# Nanobody replacements against transcription factor Pcc1

The target was the transcription factor Pcc1 from Euryarchaeota: MKDAHIEIVYIHEKAKDIERLLRIEEDSSPFYKTKSQIKTEGNILKIEIESEDIPALRGSFNTFMNWLMAIEEGMKL

The starting binder was this nanobody, numbered sequentially like the target: QVQLVESGGGLVQAGGSLRLSCAASESISSFVDVGWFRQAPGPEREFVATILGKTNPPYYRNSVKGRFTISRDNAKNTVYLQMNNMKPEDTAVYYCAAIVDDETVRPSEYDYWGQGTQVTVSS

Co-folded model of the target and the binder:
């Protein structure tokens, strides 16, 4: 049995607002074959992604990175 | 207790423009978030645009960036969605929504929703 995890740690004073936008994007574009969790504590945003399917894990990681790029541009971070 | 009423929907040709309005029964400056969502035929409601709190610029779904503009007029207590260069895939029922609690943000967790206004884009 294989299971792979990725954790993205993003540190910013607007971490809570970034989490809210990530959740909005995720709710509009649900993943299949992967599980994800988004948590914020203070200025620390953590995104955990898990899958038994490596291509799916790579796809979800790329999607979260694309969302972070869009959020940085939109919020002028 | 808060009421949101959308207006401005209708039929428009591809490439055309519409402006949606969302009138609120209470001051929109006191909401944590205000935003627009849409639902095409099918089960999923999708995000379109939002203004988070008072200090952030508007944020857009990637497919509408550069074409749609969310704004608000606090004096008129109204949120707007200006939709330009419209495409058939923009056809949907558009909903205005607001959040007064910032602990979790999800479409199903929005506190207040309008009744929706139909937007149809023909070829």
């Amino acid at each position: 049995m294989k299971d792979a995890h990725i954790e993205i740690v993003y540190i910013h004073e607007k971490a809570k607002d970034i989490e809210r936008l990530l959740r909005i994007e995720e709710d509009s574009s649900p993943f299949y074959k992967t599980k994800s969790q988004i948590k914020t504590e203070g200025n620390i945003l953590k995104i955990e992604i898990e899958s038994e399917d490596i291509p799916a894990l790579r796809g979800s990681f790329n999607t979260f990175m694309n969302w972070l790029m869009a959020i940085e541009e939109g919020m002028k971070l | 207790q808060v009421q949101l009423v959308e207006s401005g929907g209708g039929l428009v040709q591809a490439g055309g423009s519409l402006r949606l309005s969302c009138a609120a029964s209470e001051s929109i400056s006191s909401f944590v978030d205000v935003g627009w969502f849409r639902q095409a035929p099918g089960p999923e409601r999708e995000f379109v645009a939002t203004i988070l709190g008072k200090t952030n610029p508007p944020y857009y779904r990637n497919s509408v960036k550069g074409r749609f503009t969310i704004s608000r007029d606090n004096a008129k207590n109204t949120v707007y969605l200006q939709m330009n260069n419209m495409k058939p895939e923009d056809t949907a029922v558009y909903y205005c929504a607001a959040i007064v609690d910032d602990e979790t943000v999800r479409p199903s967790e929005y506190d207040y929703w309008g009744q929706g206004t139909q937007v149809t884009v023909s070829s």

All structures and binding effects described here came from computation rather than measurement.

Mutant 1. Three replacements were made in the starting nanobody's CDR2: threonine 50 to methionine, asparagine 56 to arginine and tyrosine 59 to lysine. Thr50 had grazed the target's Leu21 and Ile24, Asn56 had hydrogen-bonded to its Lys14 and Asp17, and Tyr59 had rested against its Leu21, Glu25 and Ile71, with a hydrogen bond to Glu25. The modelled interaction got weaker, so the starting design remained the baseline. The mutant had no reliable placement on the target. Losing the tyrosine ring or putting a positive charge near the target's Lys14 could each have contributed.

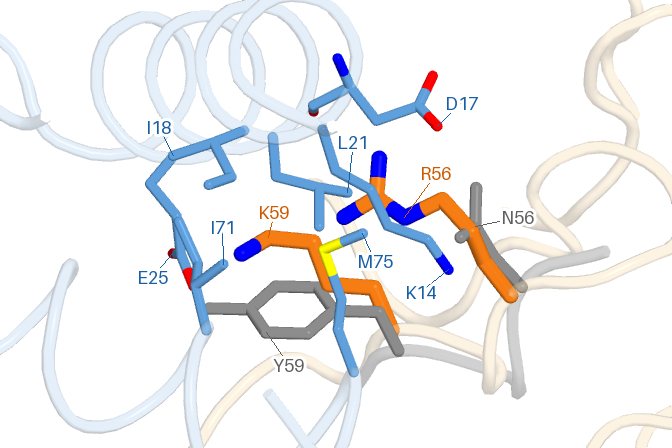
Tyrosine 59 to lysine and asparagine 56 to arginine, overlaid on the earlier pose near the target's Lys14, Asp17, Leu21 and Glu25, with old side chains gray, new ones orange and target residues blue. Here and below, any dashes link polar atoms that lie close in one sampled model; some don't hold up in repeat predictions, and the text doesn't count them.

Mutant 2. This mutant combined tyrosine 59 to arginine with two CDR3 replacements, valine 105 to tyrosine and arginine 106 to tryptophan. Besides the Tyr59 contacts above, Val105 had touched the target's Arg20 and Ile24, and Arg106 had lain against its Asp27, close to the like charge of its Arg23. The modelled interaction became much weaker, and all three were dropped. No dependable pose emerged. Arginine might pair with the target's Glu25, but it is probably a poor substitute for a ring against leucine and isoleucine.

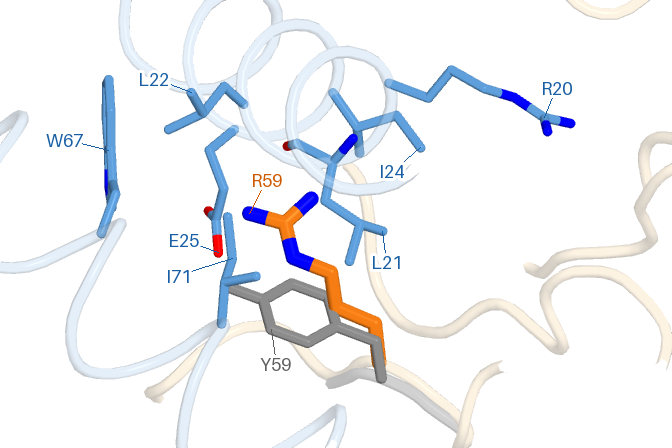
Tyrosine 59 to arginine, overlaid on the earlier pose beside the target's Leu21, Glu25 and Ile71.

Mutant 3. The only replacement was leucine 52 to valine, at a CDR2 position that sat against the target's Asp17, Arg20 and Leu21. The modelled interaction got stronger, and this mutant became the baseline. Valine kept the same partners, while the binder's Tyr59 also reached the target's Ala70. The shorter hydrophobic side chain may have let the loop settle more closely against the helices.

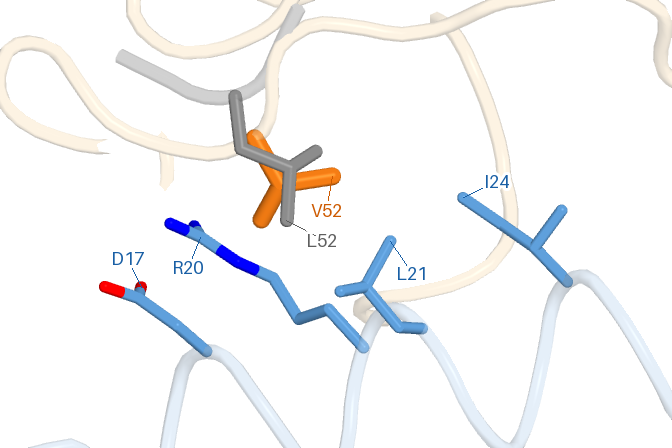
Leucine 52 to valine, with the target's Asp17, Arg20, Leu21 and Ile24.

Mutant 4. In CDR3, the replacement was glutamate 109 to tryptophan. The glutamate had made no lasting contact with the target. A weaker modelled interaction resulted, and the baseline was kept. Tryptophan found no steady partner either, and the binder's Pro107 lost contact with the target's Arg23, suggesting that the bulky ring disturbed the loop.

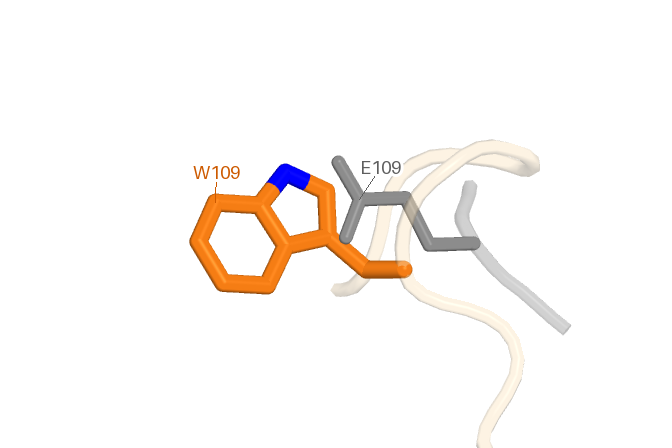
Glutamate 109 to tryptophan, with no target residue near enough to be drawn.

Mutant 5. Arginine 106 to tryptophan was tested alone. In the baseline, this arginine lay near the target's Arg23, another positive charge. The modelled interaction weakened, and the arginine stayed. Tryptophan removed the like-charge pairing but made no persistent contact of its own, so any relief from repulsion was apparently outweighed by something the contacts did not reveal.

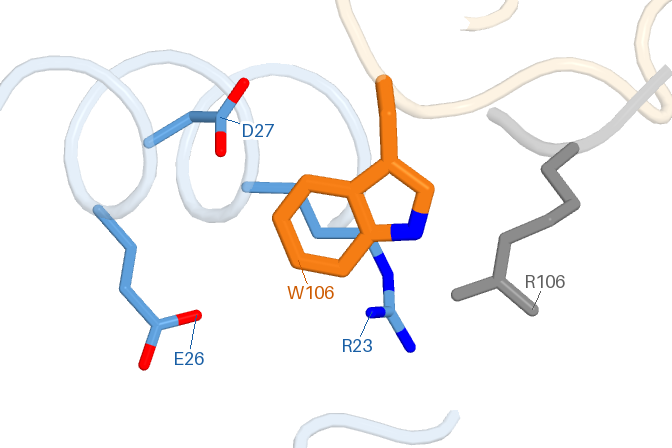
Arginine 106 to tryptophan, with the old binder overlaid on the new pose near the target's Arg23, Glu26 and Asp27.

Mutant 6. The replacement was tyrosine 110 to proline, at a CDR3 residue that only brushed the target's Ile24. This strengthened the modelled interaction, and Pro110 joined Val52 in the baseline. Proline had no steady contact itself, but the binder's Val105 gained packing against the target's Glu19 and Arg23, and its Arg106 against Arg23. Meanwhile, the binder's Phe47 and Tyr59 stopped packing against the target's Glu25, and Phe47 lost a backbone hydrogen bond to the target's Ser28. Proline restricts the backbone, so the benefit may have come from reshaping CDR3.

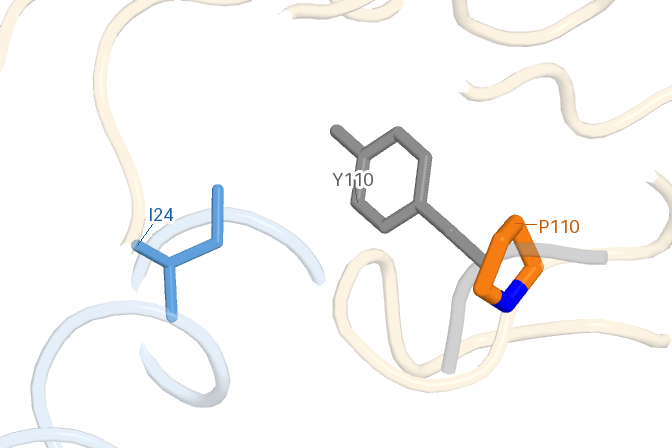
Tyrosine 110 to proline, beside the target's Ile24.

Mutant 7. Glutamate 109 to tryptophan was tried again, now next to Pro110. The glutamate still lacked a regular partner on the target. This time the modelled interaction got far weaker, and the replacement was discarded. The binder could not be placed with confidence. The contacts offered no explanation, though the loop may have had no room for the ring in this arrangement.

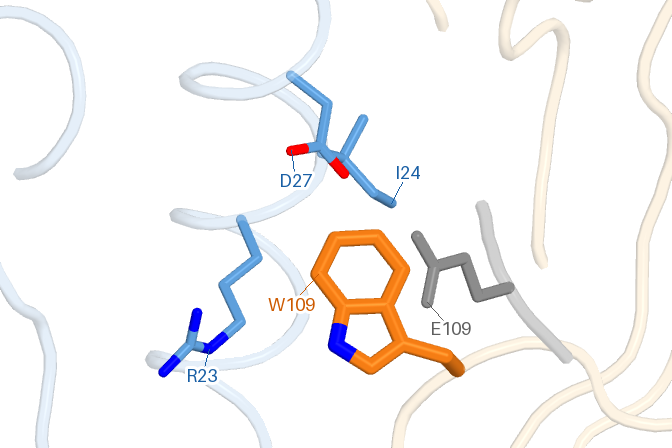
Glutamate 109 to tryptophan, overlaid on the earlier pose near the target's Arg23, Ile24 and Asp27.

Mutant 8. Next came aspartate 102 to proline in CDR3. The aspartate had formed salt bridges and backbone hydrogen bonds with the target's Lys16 and Arg20. The modelled interaction weakened sharply, leaving the baseline unchanged. No trustworthy pose was found. Proline has neither a charge nor a backbone NH, and in this version of the binder, nothing seemed to compensate for the lost polar contacts.

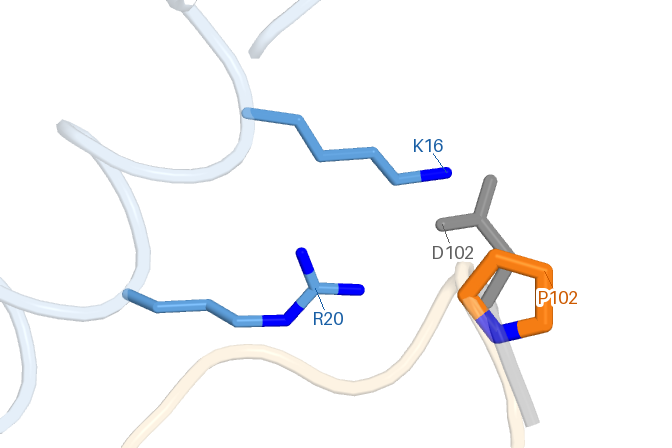
Aspartate 102 to proline, overlaid on the earlier pose with the target's Lys16 and Arg20.

Mutant 9. The neighbouring replacement, aspartate 101 to tyrosine, altered a residue that made only glancing contact with the target's Arg20. The modelled interaction was much weaker, and Asp101 was retained. The tyrosine did not engage the target steadily, and the binder shifted, separating its Val105 from the target's Glu19 and its Arg106 from the target's Arg23. The aspartate may have mattered mainly for the loop's shape.

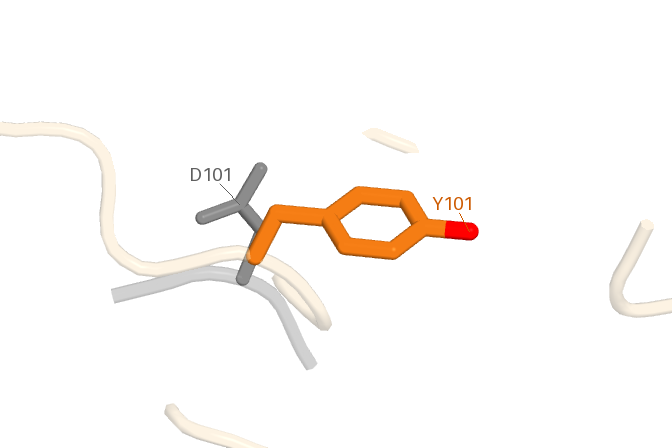
Aspartate 101 to tyrosine, with no target residue within drawing range.

Mutant 10. Asparagine 56 to valine was combined with glutamate 103 to threonine and threonine 104 to serine. Asn56 had hydrogen-bonded to the target's Lys14 and Asp17 and lain against its Lys14 and Met75. In CDR3, Glu103 had skimmed the target's Lys16, and Thr104 had made a backbone hydrogen bond to its Arg20. The modelled interaction became far weaker, and none was kept. The pose was uncertain. Valine's side chain cannot hydrogen-bond, a plausible cost, although the effects could not be separated.

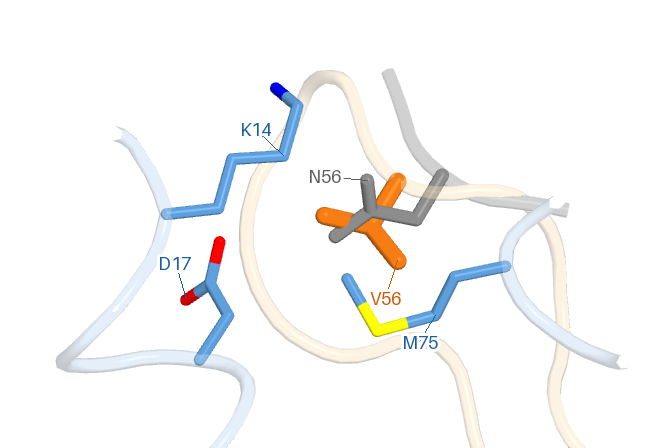
Asparagine 56 to valine, with the target's Lys14, Asp17 and Met75.

Mutant 11. Tyrosine 59 to leucine was the sole replacement. The tyrosine had nestled against the target's Leu21, Ile71 and Gly74 and hydrogen-bonded to its Glu25. The result was a much weaker modelled interaction, so the baseline stood. The mutant had no convincing pose. Hydrophobicity alone appeared insufficient here, since leucine lacks both the ring's reach and the hydroxyl that met the glutamate.

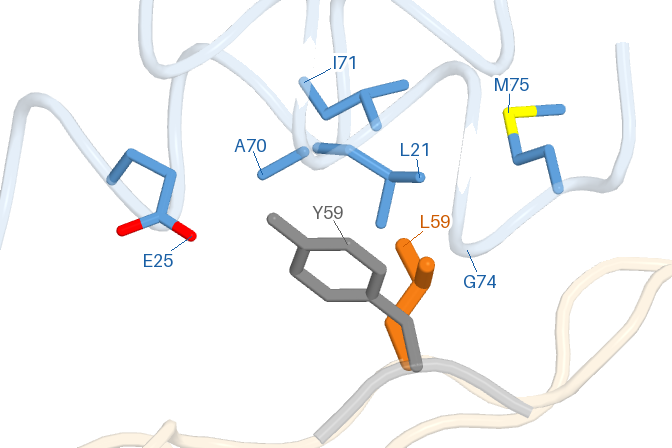
Tyrosine 59 to leucine, overlaid on the earlier pose among the target's Leu21, Glu25, Ile71 and Gly74.

Mutant 12. This mutant carried threonine 50 to tyrosine, aspartate 102 to proline and glutamate 109 to tryptophan. Thr50 had lightly touched the target's Leu21 and Ile24, Asp102 had held its Lys16 and Arg20 through salt bridges and backbone hydrogen bonds, and Glu109 had no steady partner. The modelled interaction got stronger, and all three entered the baseline. In a shifted pose, Tyr50 packed against the target's Leu21 and Ile24, while Pro102 and Trp109 both lay against its Arg20. The binder's Phe47 regained the target's Glu25 and Ser28, and its Val52 reached the target's Met75. The binder's Val105 left the target's Glu19 and Arg23, and its Arg106 was no longer close to Arg23. Pro102 and Trp109 had each been unfavourable alone, so their effects seemed to depend on context. Tyr50 may have supported a pose that suited them, but it was never tested separately.

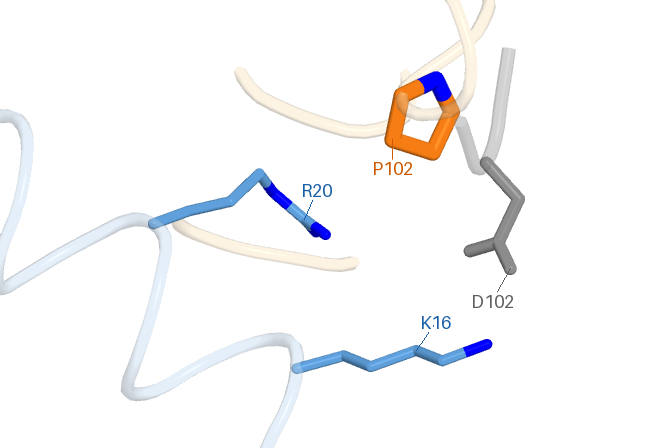
Aspartate 102 to proline, beside the target's Lys16 and Arg20.

Mutant 13. In CDR1, the replacement was aspartate 33 to threonine. The aspartate had pressed against the target's Arg20 and formed a salt bridge with it. The modelled interaction weakened greatly, and the replacement was set aside. No reliable pose remained. Neutral threonine could not preserve the salt bridge, which may have been especially important with Asp102 gone.

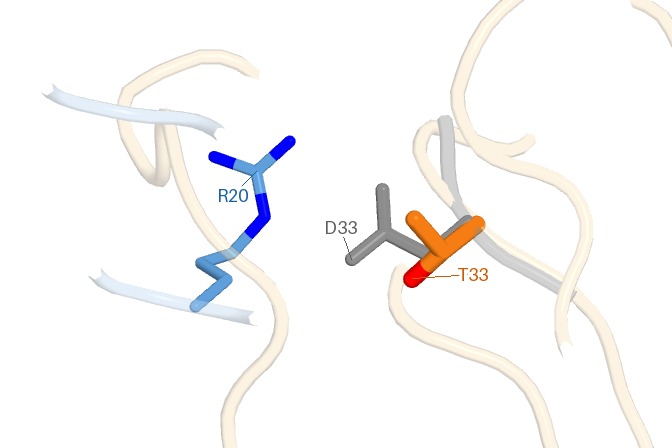
Aspartate 33 to threonine, overlaid on the earlier pose with the target's Arg20.

Mutant 14. Aspartate 33 to glutamate kept the negative charge at the position that paired with the target's Arg20, but lengthened the side chain by one carbon. The modelled interaction again got much weaker, and Asp33 stayed. This binder also lacked a credible placement. Together with the threonine result, this suggested that the site needed both the charge and aspartate's short reach.

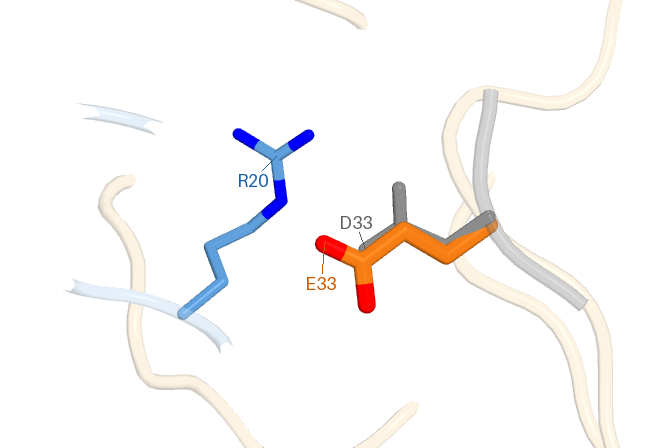
Aspartate 33 to glutamate, overlaid on the earlier pose with the target's Arg20.

Mutant 15. Three CDR2 replacements came together: glycine 53 to alanine, asparagine 56 to lysine and tyrosine 59 to methionine. Gly53 had just grazed the target's Arg20, and Asn56 had contacted its Lys14, Asp17 and Met75. Tyr59 had lain against the target's Leu21, Glu25, Ala70 and Ile71, still hydrogen-bonded to Glu25. A far weaker modelled interaction left the baseline in place. The pose could not be established. Methionine lacks tyrosine's ring and hydroxyl, and lysine might repel the target's Lys14, but no single cause was isolated.

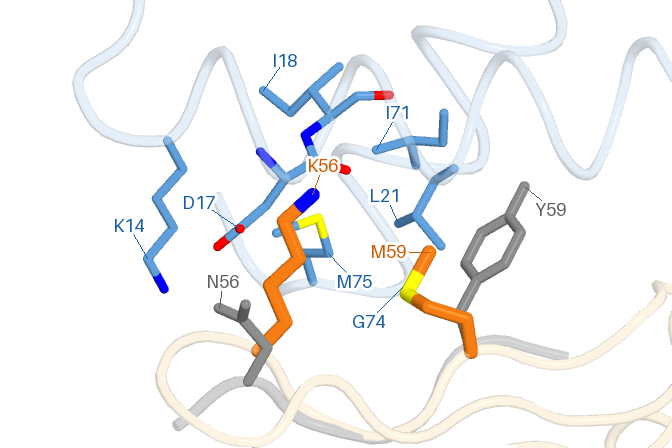
Tyrosine 59 to methionine and asparagine 56 to lysine, overlaid on the earlier pose near the target's Lys14, Asp17, Leu21 and Ile71.

Mutant 16. Tyrosine 59 to arginine was joined by proline 102 to glutamine and glutamate 103 to aspartate. Tyr59 had the contacts just described, Pro102 had rested on the target's Arg20, and Glu103 had brushed its Lys16. The modelled interaction became much weaker, and none was carried forward. There was no dependable pose, as with every mutant lacking Tyr59. That pattern pointed to the tyrosine, though the CDR3 replacements could also have contributed.

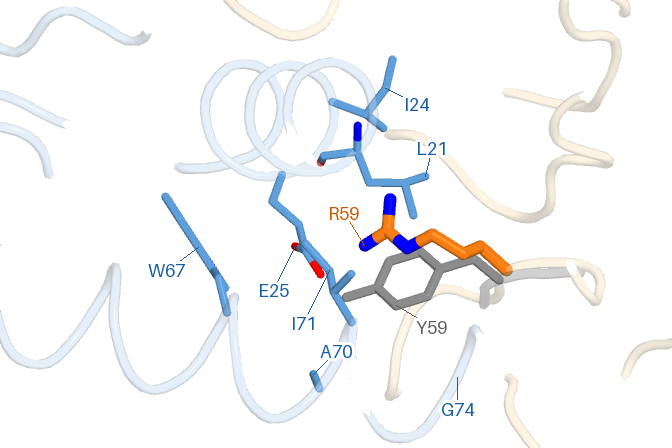
Tyrosine 59 to arginine, overlaid on the earlier pose among the target's Leu21, Glu25, Ala70 and Ile71.

The best design overall was mutant 12, which carried Tyr50, Val52, Pro102, Trp109 and Pro110. Its modelled interaction was much stronger than that of the starting nanobody, and its interface was predicted with confidence.

Its sequence was: QVQLVESGGGLVQAGGSLRLSCAASESISSFVDVGWFRQAPGPEREFVAYIVGKTNPPYYRNSVKGRFTISRDNAKNTVYLQMNNMKPEDTAVYYCAAIVDPETVRPSWPDYWGQGTQVTVSS

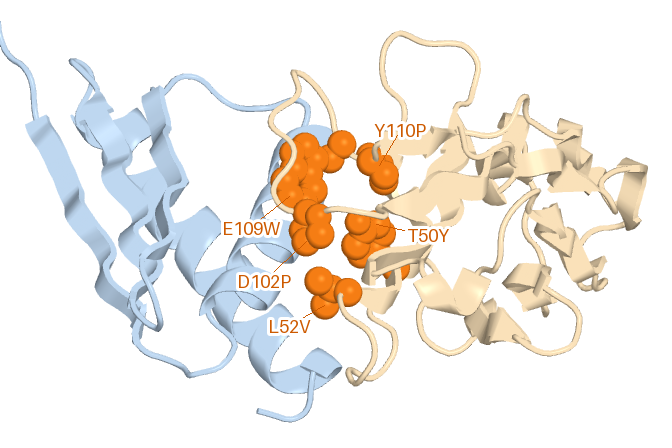
The final complex, with the target pale blue, the binder pale orange and the side chains that differ from the start shown as orange spheres.

The predictions favoured a binder that covered the hydrophobic surface of Pcc1's helices and met the nearby charges with precisely sized polar groups. The target's Leu21 and Ile24 were covered by the binder's aromatic Phe37, Phe47 and Tyr50, along with Val52, where valine was preferred to leucine. Position 59 favoured tyrosine, whose ring lay against the target's Leu21, Ala70 and Ile71 and whose hydroxyl could bond to Glu25. The target's Arg20 was best served by a short, acidic Asp33, with Pro102 and Trp109 packed alongside. At the edge, the binder's Asn56 supplied hydrogen bonds to the target's Lys14 and Asp17, although it was only ever replaced in combination, and its Pro57 met the target's Met75 and Lys76. Proline was also favoured at 110, probably for loop shape.

The predictions argued against replacing Asp33 or Tyr59, even with chemically related residues, and against adding lone bulky aromatics at CDR3 positions 101, 106 or 109, where they found no steady partner. Pro102 and Trp109 were favoured only together and in the company of Tyr50.